The starting design is a 75-residue minibinder that rests its second and third helices against CycY, a thiol:disulfide interchange protein from Bradyrhizobium diazoefficiens. All structures here are models, and the binding effects estimated from them have not been tested experimentally.

Target sequence: GDPSRIPSALIGRPAPQTALPPLEGLQADNVQVPGLDPAAFKGKVSLVNVWASWCVPCHDEAPLLTELGKDKRFQLVGINYKDAADNARRFLGRYGNPFGRVGVDANGRASIEWGVYGVPETFVVGREGTIVYKLVGPITPDNLRSVLLPQMEKALK

Starting binder: DDELDRPLTEKELKELIKEFKKKLSKQPDLKEFFENQVEIIKDYLKYLMRKGYKVTKKDVIKLFKKLFKQYINIQ

Helix 2 supplies most of the interface, running from target Trp54 across the loop spanning Gly115 to Val119. Binder Gln37 hydrogen-bonds to that loop's backbone, and binder Asp43 forms a salt bridge with target Lys82. Helix 3 also meets the loop, around target Tyr117.

The first mutant, p.Glu32Asp/p.Gln37Asn, shortens two binder side chains. Glu32 lies against target Trp54, and Gln37 against target Gly118 and Val119. The pair is predicted to be severely damaging. No reliable pose emerges, so contacts cannot explain the loss, and neither substitution can be blamed alone.

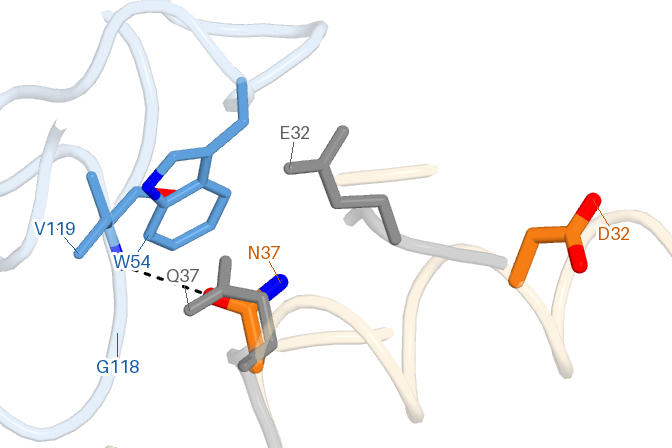
The p.Glu32Asp/p.Gln37Asn sites with target Trp54, Gly118 and Val119, showing old side chains in gray, new ones in orange and target residues in blue. Here and below, any dashes link polar atoms that lie close in one sampled model; only those that persist from model to model count as bonds in the text.

Next, p.Asn36Trp/p.Ile40Lys/p.Asp59Ser replaces residues touching, respectively, target Trp54, a patch around Tyr81 and Val119, and Ile6. It is computed to be highly unfavorable, and the binder cannot be placed with confidence. Putting a charge on a largely nonpolar patch may be costly, though lysine's effect is not isolated.

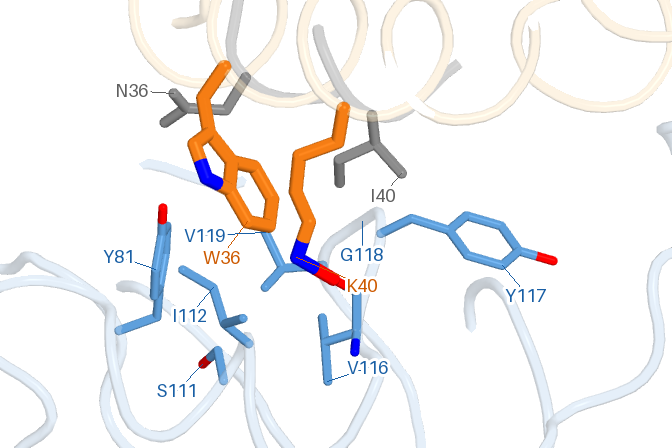
The p.Asn36Trp/p.Ile40Lys sites near target Tyr81 and Val116 to Val119, with the old binder overlaid on the new pose.

With p.Ile40Val, the side chain touching target Tyr81, Val116, Tyr117 and Val119 loses a methyl group. This mutant is predicted to bind more tightly and becomes the best design so far. Valine trades target Val116 for Gly118, suggesting that a smaller hydrophobic group settles more easily against the loop.

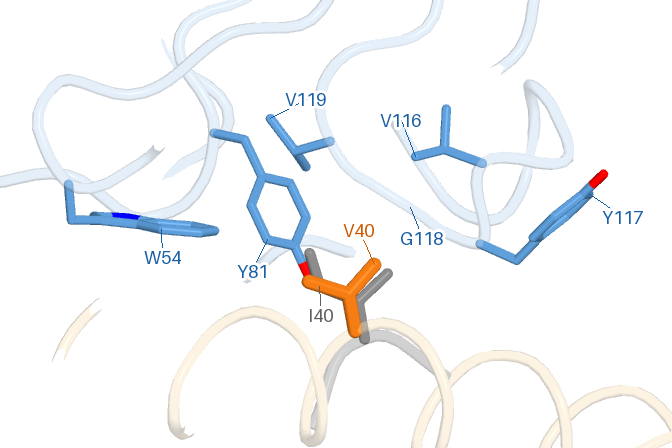
The p.Ile40Val site among target Trp54, Tyr81 and Val116 to Val119.

Building on that, p.Tyr53Val alters a binder loop residue that grazes target Arg5 and Pro7. It is predicted to be tolerated, without gain, and is set aside. Valine rests on target Pro7, so the aromatic ring appears dispensable.

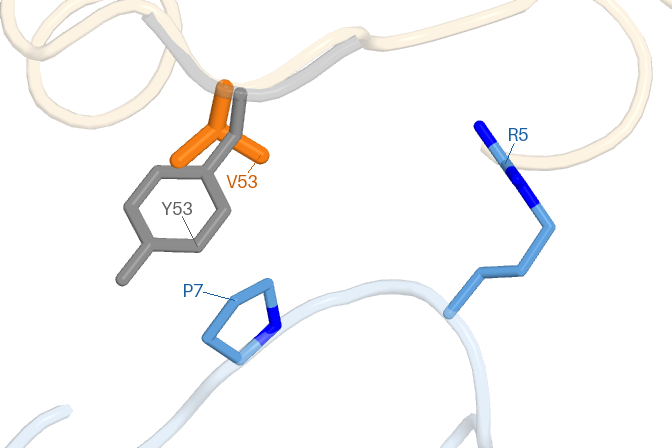
The p.Tyr53Val site beside target Arg5 and Pro7.

In p.Lys23Ile/p.Tyr44Phe/p.Asp59Asn, the original lysine has no lasting target contact, the tyrosine touches target Ile6 and Gly115 to Tyr117, and the aspartate also meets Ile6. The combination is predicted to diminish binding and is dropped. Phe44 and Asn59 reach target Pro3, while binder Gln37 loses its packing against target Val119. That rearrangement may matter, but no single cause stands out.

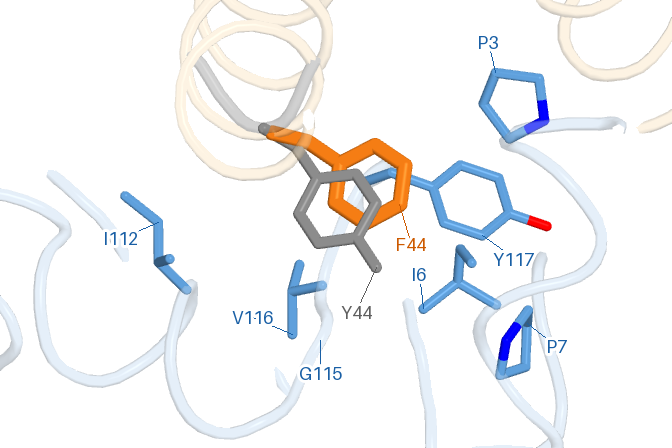
The p.Tyr44Phe site with target Pro3, Ile6 and Gly115 to Tyr117.

The substitution p.Phe33Met replaces a ring covering target Trp54 through Pro57. It is computed to be neutral and is not kept. Methionine holds all of these contacts except Pro57, so a flexible hydrophobic chain seems an adequate stand-in.

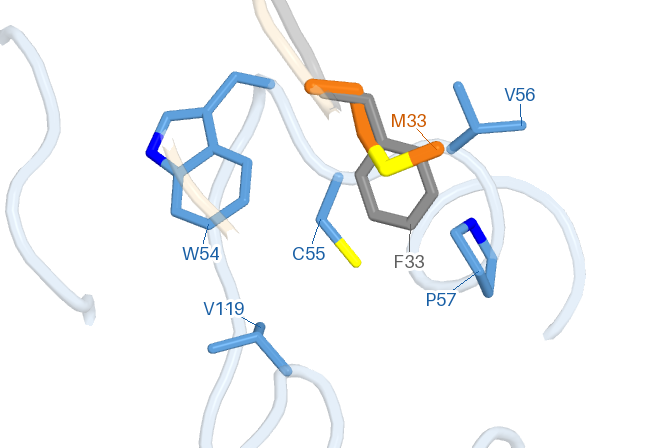
The p.Phe33Met site with target Trp54 to Pro57.

Before p.Glu32Phe/p.Tyr53Leu/p.Asp59Gln, the glutamate touches target Trp54, the tyrosine skims Arg5 and Pro7, and the aspartate meets Ile6. The mutant is predicted to bind about as well and is left behind. Phe32 stays on target Trp54, Leu53 has no stable contact, and Gln59 hydrogen-bonds to the backbone of target Arg5. Lost packing elsewhere may offset that new bond.

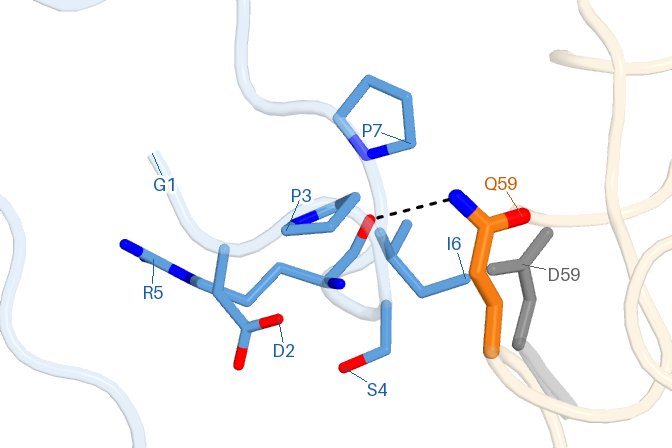
The p.Asp59Gln site alongside target Gly1 to Pro7.

Another neighbor of target Trp54 changes in p.Asn36Lys. This is predicted to boost binding slightly, and it joins Val40 in the best design so far. The partner is still Trp54. Lysine could lay its long chain or positive charge against the indole ring, although the contacts alone do not explain the gain.

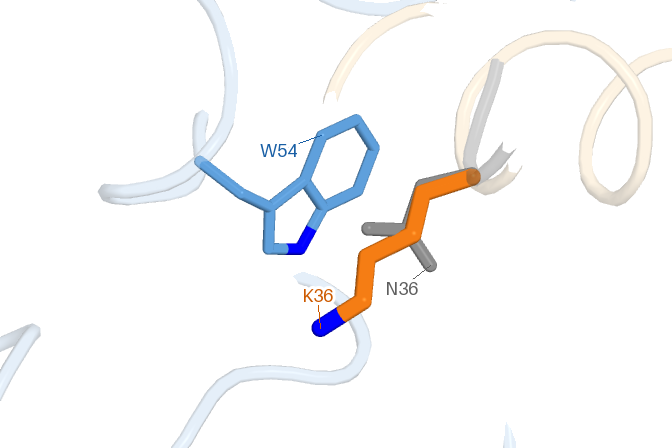
The p.Asn36Lys site next to target Trp54.

With p.Ile41Phe, a ring replaces a side chain that only brushes target Tyr117. Predicted binding is essentially unchanged, so isoleucine stays. Phenylalanine packs more fully on Tyr117, but binder Tyr44 loses a hydrogen bond to the backbone of target Pro7, perhaps canceling the benefit.

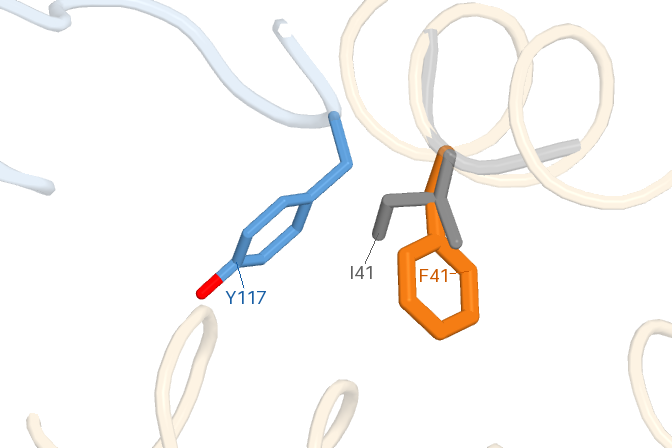
The p.Ile41Phe site beside target Tyr117.

The mutant p.Tyr44His/p.Tyr53Ile/p.Leu63Lys spans both contacting helices and their connecting loop. Tyr44 and Leu63 both lean on target Tyr117, while Tyr44 and Tyr53 contact target Pro7. It is predicted to destabilize the complex greatly. His44 hydrogen-bonds to the backbone of target Ile112 and Val116, Ile53 shifts to target Ser4 through Ile6, and Lys63 remains on Tyr117. Meanwhile, binder Val40 loses target Gly118 and Val119, suggesting that the new polar bonds cannot make up for disturbed central packing.

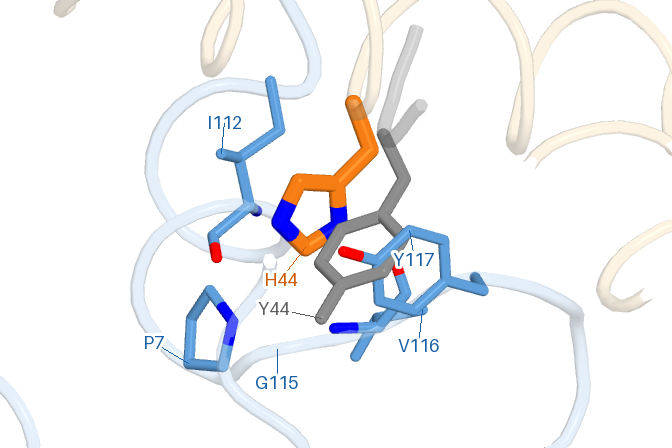
The p.Tyr44His site with target Pro7, Ile112 and Gly115 to Tyr117.

All three residues replaced in p.Tyr44Phe/p.Lys66Glu/p.Leu67Val contact target Tyr117, the lysine through a hydrogen bond. The set is predicted to be slightly advantageous and is carried forward. Glu66 keeps a hydrogen bond to Tyr117 and also packs against it, as do Phe44 and Val67, while the bond to target Pro7 disappears. A carboxylate may suit the tyrosine hydroxyl, but credit cannot be divided, and Phe44 also appeared in an unfavorable combination.

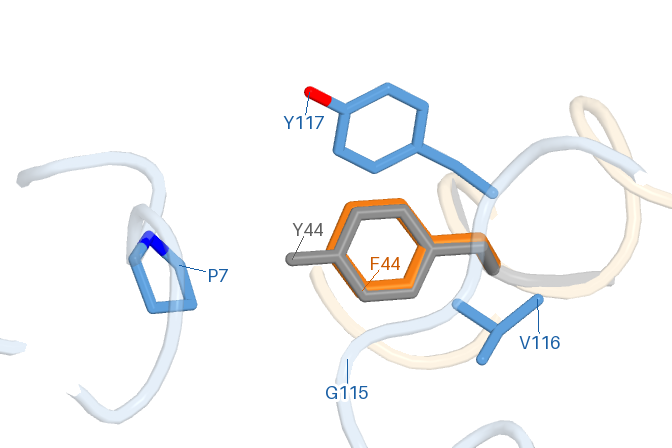
The p.Tyr44Phe site near target Pro7 and Gly115 to Tyr117.

Back in the binder's loop, p.Tyr53Glu/p.Lys54Leu replaces a tyrosine on target Pro7 and a lysine with no regular partner. It is predicted to be tolerated but is not adopted. Both new residues engage target Arg5, Glu53 by a salt bridge and Leu54 by a backbone hydrogen bond. Possibly counteracting this, binder Asp5 and Asp59 come close to the like-charged target Asp2.

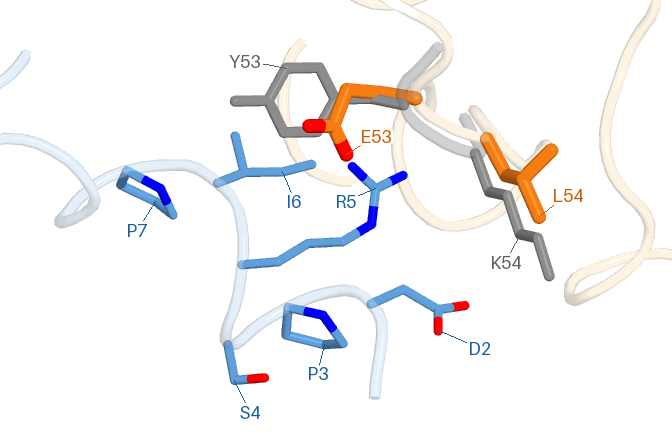
The p.Tyr53Glu/p.Lys54Leu sites along target Asp2 to Pro7.

Now p.Glu32Asp returns alone, at a point where Glu32 has no persistent target contact. The computed effect is neutral, and glutamate remains. Aspartate scarcely reaches target Trp54, consistent with a peripheral position.

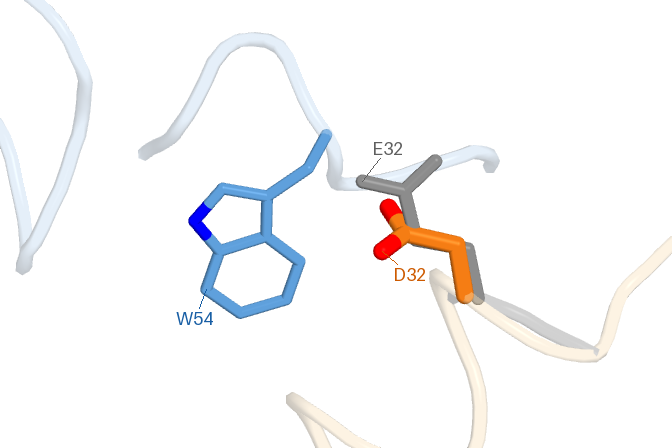
The p.Glu32Asp site near target Trp54.

In p.Leu30Met/p.Gln37Asn, the outgoing leucine lightly touches target Val56, and the glutamine bonds to the backbone of target Val119. The pair is predicted to stabilize the complex slightly and enters the best design so far. Met30 packs against Val56, a possible source of the gain, and Asn37 preserves the hydrogen bond. Each substitution from the first mutant has now been accommodated in a later design, which suggests that their effects depend on context.

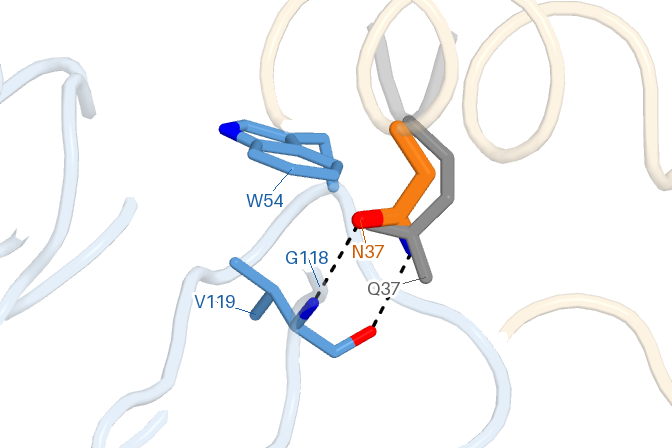
The p.Gln37Asn site with target Trp54, Gly118 and Val119.

The mutant p.Lys21Arg/p.Tyr47His/p.Tyr53Ile changes a lysine without a steady partner and tyrosines resting on target Ile112 and Ser4, respectively. It is predicted to leave binding about the same and is not retained. Arg21 stays unengaged, His47 keeps target Ile112, and Ile53 meets target Pro7, so neither tyrosine seems essential.

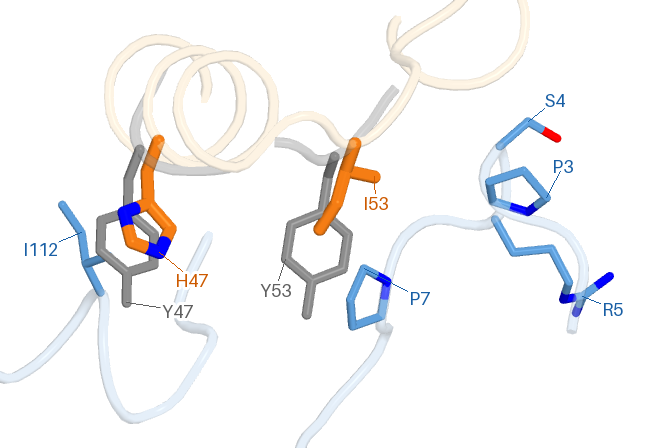
The p.Tyr47His/p.Tyr53Ile sites with target Ser4, Pro7 and Ile112.

The best design overall carries p.Leu30Met/p.Asn36Lys/p.Gln37Asn/p.Ile40Val/p.Tyr44Phe/p.Lys66Glu/p.Leu67Val. It is computed to be far more favorable than the start, with a confidently modeled interface.

Final binder: DDELDRPLTEKELKELIKEFKKKLSKQPDMKEFFEKNVEVIKDFLKYLMRKGYKVTKKDVIKLFKEVFKQYINIQ

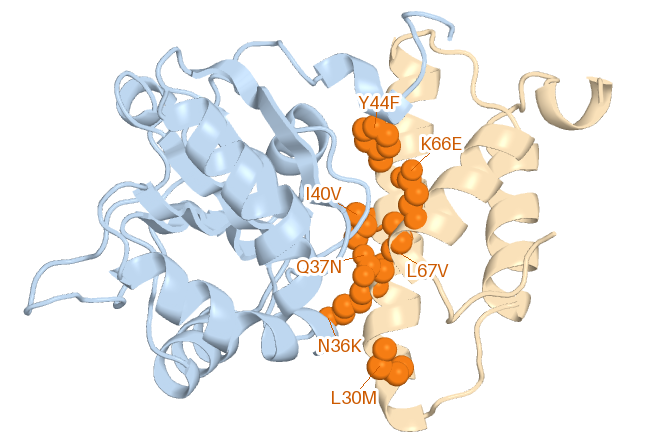
The final complex, with the target in pale blue, the binder in pale orange and side chains that differ from the start as orange spheres.

The predictions favor a binder that fits closely around the target's Gly115 to Val119 loop. That means a small hydrophobic residue at binder position 40, where valine gives the clearest isolated gain, and an amide at 37 to bond with the backbone of target Val119. Target Tyr117 is well served by binder Phe44, Leu63 and Val67, with a hydrogen-bonding partner at 66. Around target Trp54 and Val56, the models favor hydrophobic residues at binder positions 30 and 33 and, slightly, lysine at 36. Binder Asp43 retains its salt bridge to target Lys82, though it was never varied.

Extra contacts with the target's N-terminal segment bring no clear predicted benefit, and binder position 53 accepts varied side chains. What the predictions discourage are combinations that loosen the central packing or put lysine at the hydrophobic positions 40 or 63, bearing in mind that neither lysine was tried alone.